# Tuning a minibinder against a phage HAD-like protein

The target is a HAD-like domain containing protein from an uncultured Caudovirales phage.

Target sequence: MKLSFDFDGTLSRIDVQEYAKSLVESGHEVWIITSRYSAEAGMEKGWPWIEQQNLAVFSVAEECGILTERIIFTNGEAKINWIKSQGFAFHLDDDVDELMKISEGQDPCRPVNVDHFEWKKTCNVR

Starting minibinder: QSAREEVREAAREFKREAAARGGRPSRRDFRRFARILRNIAVRNPDHRPVLLMLADTVEFRGLRVQ

Predicted structure:
């Protein structure tokens, strides 16, 4: 199964990291899709501090076993633009506006709000 | 008015009610917000799962208000 996770407010949480790690260990394809700017895009805008701030994303990805090539920085663009037609079964996020944009996209990907007390149950992943 | 705009308006109203109480929303404020979200969900099937989850989350937070 192919899944994506936001970083800030989502994979930045230990309980979400533990879940993502368990999915990777079970052979699922796990991605990070974050609205953060990439280091390259940040430098182009005159924001040299972005690279240092993004170290947390790469550190968490390594801990969870998420491959570096499966990390997408949208540079502030809507995540549906990277999710659409890509075979994602679920996208996990705390940002309701992003989750609703996925719903509007008419894509099979199911948005999951990680702030719900039963969020893992709604993923329905084996 | 789009479903996302209705949700933003409901969130703004909740924030106004909280501001009127010094930034501490009441249990009734949370229940009202959750009720509005559920009404939006009923009218918008494509958003229903996301909005019902949000309404549950909002209502649960309200249960912890003293």
């Amino acid at each position: 199964m192919k899944l994506s996770f936001d970083f800030d407010g989502t994979l930045s949480r230990i309980d979400v990291q533990e879940y993502a790690k368990s999915l990777v260990e079970s052979g699922h394809e796990v991605w990070i899709i974050t609205s953060r700017y990439s280091a390259e895009a940040g430098m182009e805008k005159g924001w040299p501090w972005i690279e240092q701030q993004n170290l947390a994303v790469f550190s968490v990805a390594e801990e969870c076993g998420i491959l570096t090539e499966r990390i997408i920085f949208t540079n502030g663009e809507a995540k549906i633009n990277w999710i659409k037609s890509q075979g994602f079964a679920f996208h996990l996020d705390d940002d309701v506006d992003e989750l609703m944009k996925i719903s509007e996209g008419q894509d099979p990907c199911r948005p999951v709000n990680v702030d719900h007390f039963e969020w893992k149950k709604t993923c329905n992943v084996r | 008015q789009s479903a996302r705009e209705e949700v933003r308006e409901a969130a703004r109203e909740f924030k106004r009610e909280a501001a009127a109480r010094g930034g501490r929303p009441s249990r009734r404020d949370f229940r009202r917000f959750a009720r509005i979200l559920r009404n939006i969900a009923v009218r918008n099937p494509d958003h229903r799962p996301v909005l019902l989850m949000l309404a549950d989350t909002v209502e649960f937070r309200g249960l912890r208000v003293q």

All structures and binding effects here are computed rather than measured, so they may be mistaken.

## Around the target's Met100

The first variant, p.His47Ile, ranks far lower than the starting design. His47, on the binder's third helix, rests against the target's Met100, Ser103 and Glu104. With isoleucine there, the binder cannot be placed reliably on the target. A flat, polar ring may suit this partly greasy, partly polar surface better than a branched hydrocarbon does. The starting sequence remains the working design.

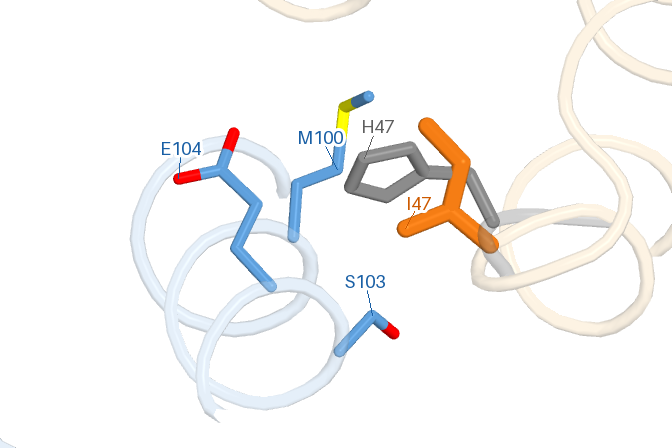
The p.His47Ile variant laid onto the starting pose, with the old side chain in gray, the new one in orange and the target's Met100, Ser103 and Glu104 in blue. Throughout, dashed lines are the polar contacts of just the one model drawn; the text counts only contacts that most of the models share.

On the binder's first helix, p.Ala3Ile weakens predicted binding. Ala3 only grazes the target's Met100, and isoleucine does no more. The extra bulk buys no new packing, though the contacts don't reveal why it carries a cost.

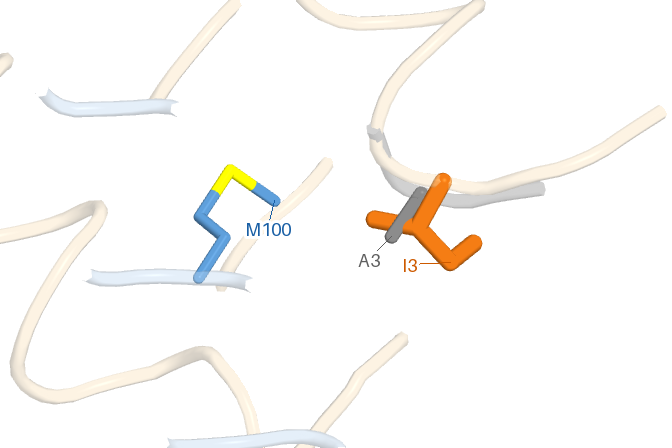
The p.Ala3Ile edit beside the target's Met100.

With p.Leu51Phe, predicted binding is much weaker. The binder's Leu51 lies against the target's Met100, one helical turn from position 47, while the phenylalanine variant has no dependable bound structure. Both side chains are hydrophobic, so shape is the likely issue: a rigid ring may not fit where leucine does.

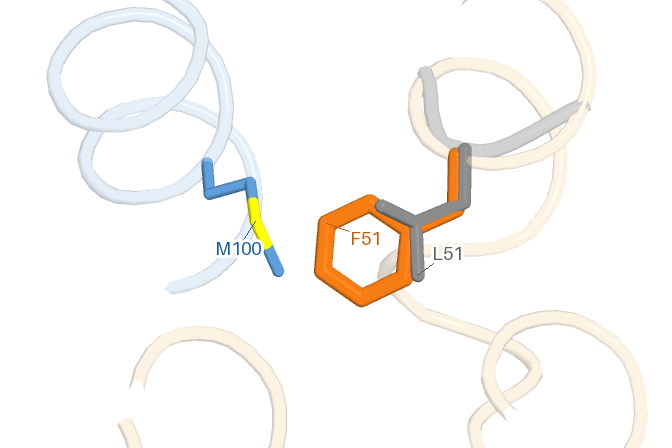
The p.Leu51Phe variant laid onto the starting pose, with the target's Met100.

Back on the first helix, p.Ala3Leu has a large negative predicted effect. Alanine's light touch on the target's Met100 gives way to a complex whose arrangement is uncertain. Two larger hydrophobic residues have now fared worse here, which suggests that the position suits something small. Ala3 stays.

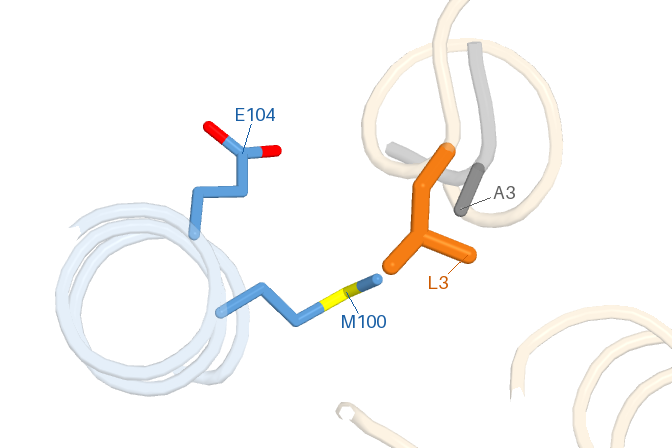
The p.Ala3Leu variant laid onto the starting pose, near the target's Met100 and Glu104.

## The target's Asp97 and the loop at His116 and Phe117

The paired edits p.Arg8Lys + p.Phe60His rank higher. On the binder's first helix, lysine keeps the salt bridge that arginine makes with the target's Asp97. On the third, histidine takes over phenylalanine's contact with the target's Phe117, offering a smaller, more polar ring. The partners are unchanged, and this variant alone cannot show which edit matters. Both enter the working design.

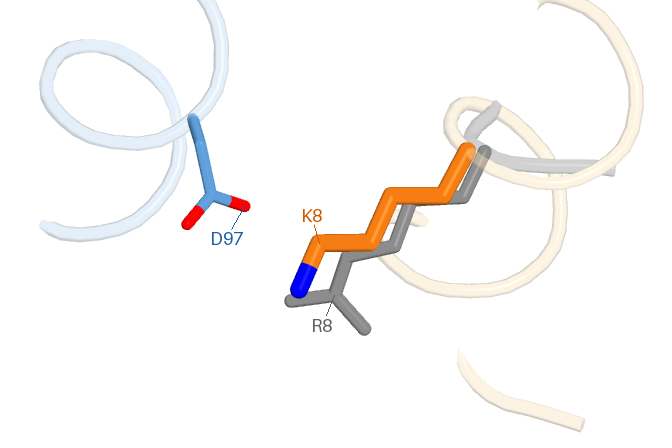
The p.Arg8Lys edit with the target's Asp97.

Next comes p.Asp56Glu, and predicted binding is stronger. Either acid, projecting from the binder's third helix, forms a hydrogen bond with the target's His116. Glutamate is one methylene group longer, and that reach may let it make the same bond with less strain. Glu56 is carried forward.

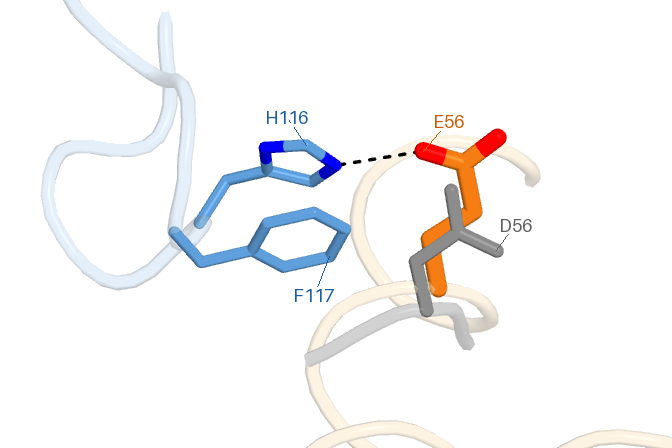
The p.Asp56Glu edit beside the target's His116 and Phe117.

## Along the binder's third helix

The predicted effect of p.Asp46Leu is positive. The binder's Asp46 merely brushes the target's Ser103 and Glu104, whereas leucine settles against the target's Gln106. The binder's Val50 also picks up the target's Leu99, a contact seen in the starting design that comes and goes between variants. Added packing could explain the gain, as could taking a negative charge away from the neighborhood of Glu104. Leu46 joins the working design.

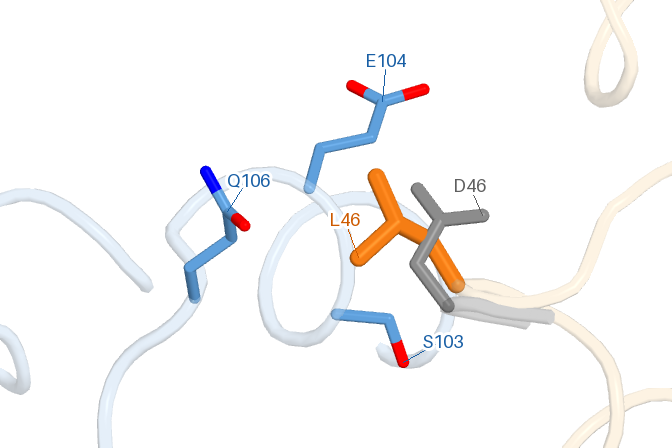
The p.Asp46Leu edit with the target's Ser103, Glu104 and Gln106.

The variant p.Glu56Thr ranks lower. Threonine still touches the target's His116, but glutamate's hydrogen bond is gone. A short, uncharged side chain seems a poorer partner for this histidine, in keeping with the idea that reach helps glutamate over aspartate. The working design keeps Glu56.

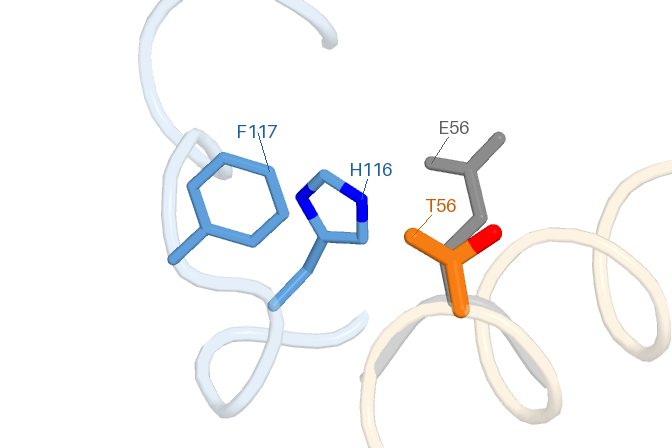
The p.Glu56Thr edit beside the target's His116 and Phe117.

Combining p.Val50Asp + p.His60Ile makes predicted binding much weaker. The binder's Val50 sits against the target's Leu99 and Pro111; aspartate gives up both for a hydrogen bond to the target's Ser103. Nearby, the binder's Leu46 loses the target's Gln106. At position 60, isoleucine maintains the contact with the target's Phe117.

A charge on a hydrophobic patch is the more obvious suspect, since one hydrogen bond rarely repays the cost of stripping water from a carboxylate. The edits arrive together, however, so Ile60 may share the blame. Neither is kept.

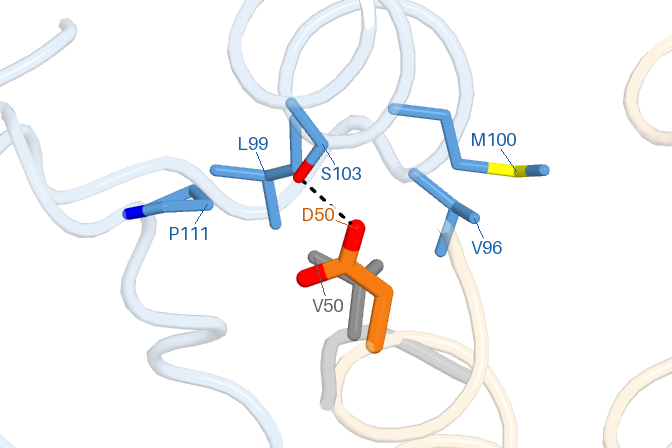
The p.Val50Asp edit among the target's Val96, Leu99, Met100, Ser103 and Pro111.

With p.Met53Thr, the ranking is about the same. The binder's long Met53 reaches the target's Asn113, His116, Trp119 and Thr122, while threonine touches only His116. The salt bridge between the binder's Arg61 and the target's Asp115 also drops out. The contacts don't explain why these losses cost so little. Met53 stays in the working design.

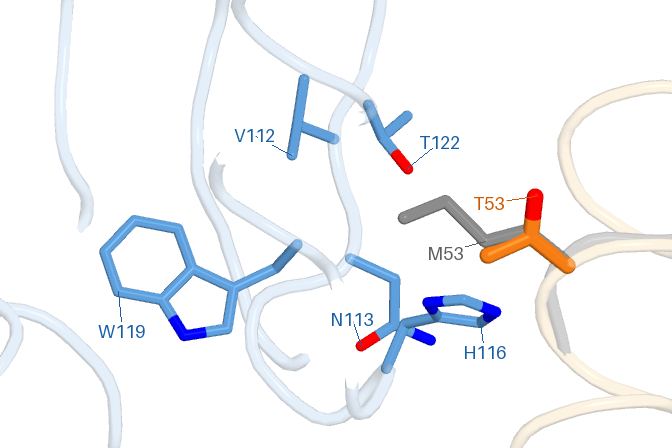
The p.Met53Thr edit with the target's Asn113, His116, Trp119 and Thr122.

## The binder's N-terminus and first helix

The edit p.Ser2Thr leaves predicted binding essentially unchanged. Position 2 lies in the loop before the binder's first helix, and neither residue makes a lasting contact with the target. An extra methyl group there presumably has little to act on, and Ser2 is retained.

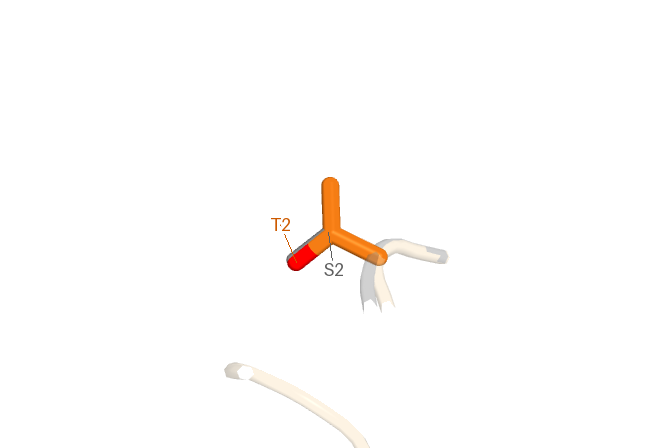
The p.Ser2Thr edit, with no target residue near enough to draw.

For p.Lys8Arg, the predicted effect is neutral. This restores the binder's original residue, and the salt bridge to the target's Asp97 persists, so either positive side chain appears to serve. It also separates the earlier pair: if lysine and arginine are equivalent, the gain from p.Arg8Lys + p.Phe60His probably comes from His60, although the design has changed elsewhere since then. The working design keeps Lys8.

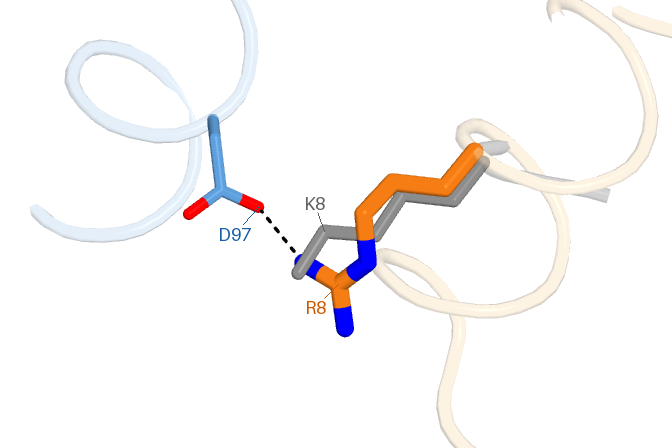
The p.Lys8Arg edit with the target's Asp97.

Spanning two helices, p.Ala11Met + p.Met53Thr ranks about level with the working design. Ala11, on the binder's first helix, has no consistent partner, but methionine extends to the target's Val96. Threonine at position 53 again holds only the target's His116. Since p.Met53Thr is neutral alone, the new Val96 contact seems to add little. Neither edit is carried forward.

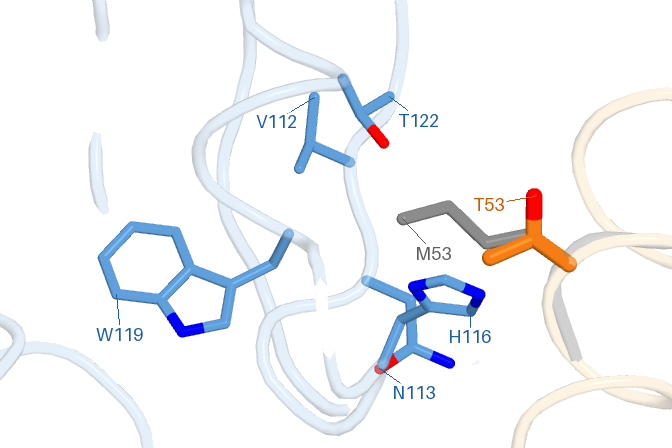
The p.Met53Thr edit of this pair, with the target's Asn113, His116, Trp119 and Thr122.

## Facing the target's strand at Pro111 and the flanking loops

Predicted binding is weaker with p.Val50Ile. On the binder's third helix, isoleucine meets the target's Leu99 and Pro111 just as valine does, so the contacts alone give no reason. One reading is that the site is snug and the added carbon crowds it. Taken with the aspartate variant, this hints that both hydrophobicity and size matter at position 50. Valine stays.

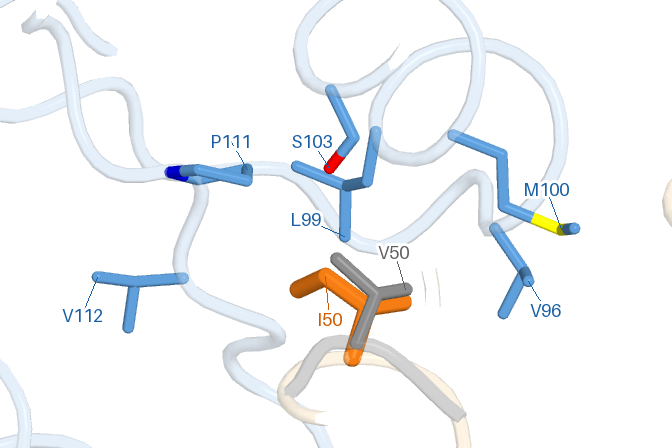
The p.Val50Ile edit among the target's Leu99, Met100, Ser103 and Pro111.

One turn along, p.Met53Val makes no appreciable difference to the ranking. Valine keeps the target's His116 and lets go of Asn113, Trp119 and Thr122. It resembles threonine in shape but has a methyl in place of the hydroxyl, so polarity seems to count for little between these two small residues. The working design is unchanged.

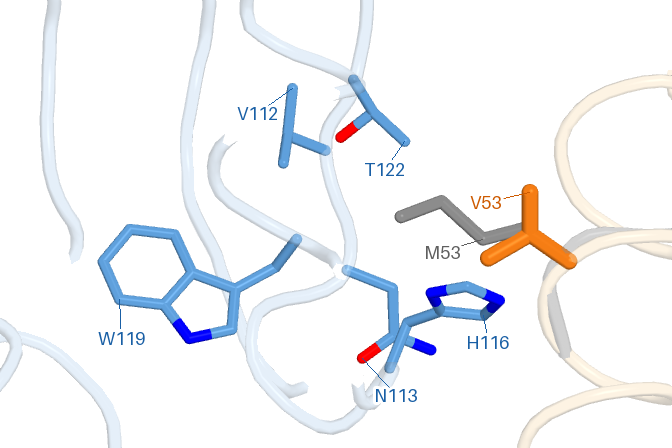
The p.Met53Val edit with the target's Asn113, His116, Trp119 and Thr122.

At the same site, p.Met53Ile has a neutral predicted effect. Of methionine's partners on the target, only His116 remains, and the binder's Val50 slips off the target's Leu99. Threonine, valine and isoleucine all preserve the His116 contact and all rank alongside methionine, suggesting that its longer reach is dispensable. None offers a gain, so Met53 remains.

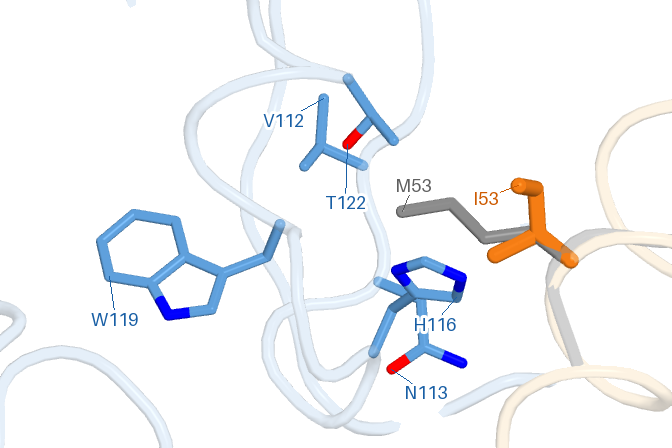
The p.Met53Ile edit with the target's Asn113, His116, Trp119 and Thr122.

The variant p.Leu46Asp + p.His60Phe, which restores two starting residues, ranks lower. Aspartate gives up leucine's contact with the target's Gln106 and only skims Ser103, while the binder's Val50 loses the target's Leu99. Phenylalanine lies against the target's Phe117 as histidine does. The result agrees with the earlier gains involving Leu46 and His60, but it cannot divide the loss between them. Both reversions are dropped.

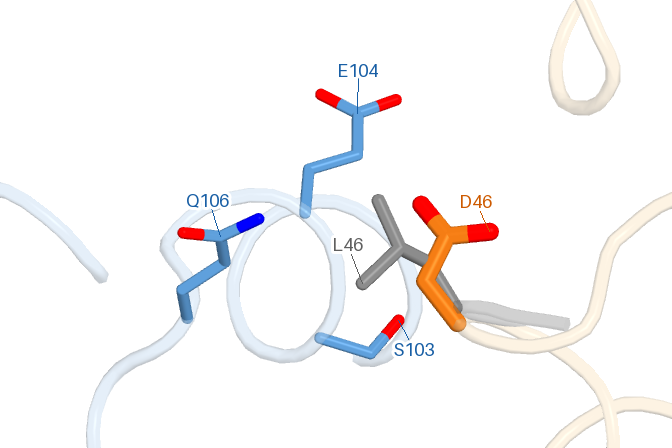
The p.Leu46Asp edit with the target's Ser103, Glu104 and Gln106.

## The whole interface

The best design overall carries p.Arg8Lys + p.Asp46Leu + p.Asp56Glu + p.Phe60His. It ranks far higher than the starting design, and its interface is predicted with confidence.

Final sequence: QSAREEVKEAAREFKREAAARGGRPSRRDFRRFARILRNIAVRNPLHRPVLLMLAETVEHRGLRVQ

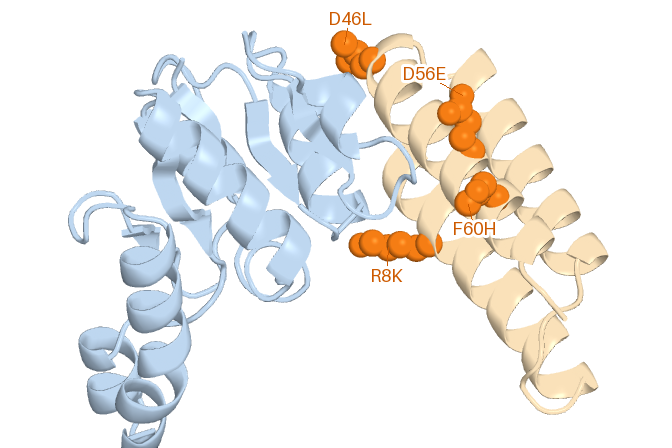
The final complex, with the target in pale blue, the binder in pale orange and the side chains that differ from the start as orange spheres.

The predictions favor a closely fitted center around the target's Val96, Leu99, Met100 and Pro111. On the binder, that means histidine at 47, a compact hydrophobic valine at 50 and leucine at 51. The binder's Val7 and Leu54 add contacts with the target's Met100 and Val96 respectively, though neither was varied.

Around that center, they favor leucine at binder position 46 against the target's Gln106, glutamate at 56 to bond with the target's His116, and probably histidine at 60 against the target's Phe117. Lysine and arginine serve equally at position 8, opposite the target's Asp97. The binder's Arg4 forms salt bridges with the target's Asp97 and Glu104, and the binder's Thr57 and Arg61 meet the target's Asp115, but their importance is untested. Position 53 accepts methionine, threonine, valine or isoleucine, a reminder that touching more of the target need not improve predicted binding.

The changes to avoid in the binder, by these predictions, are bulky hydrophobic residues at 3, isoleucine at 47, phenylalanine at 51, threonine at 56, and extra bulk or, probably, a negative charge at 50.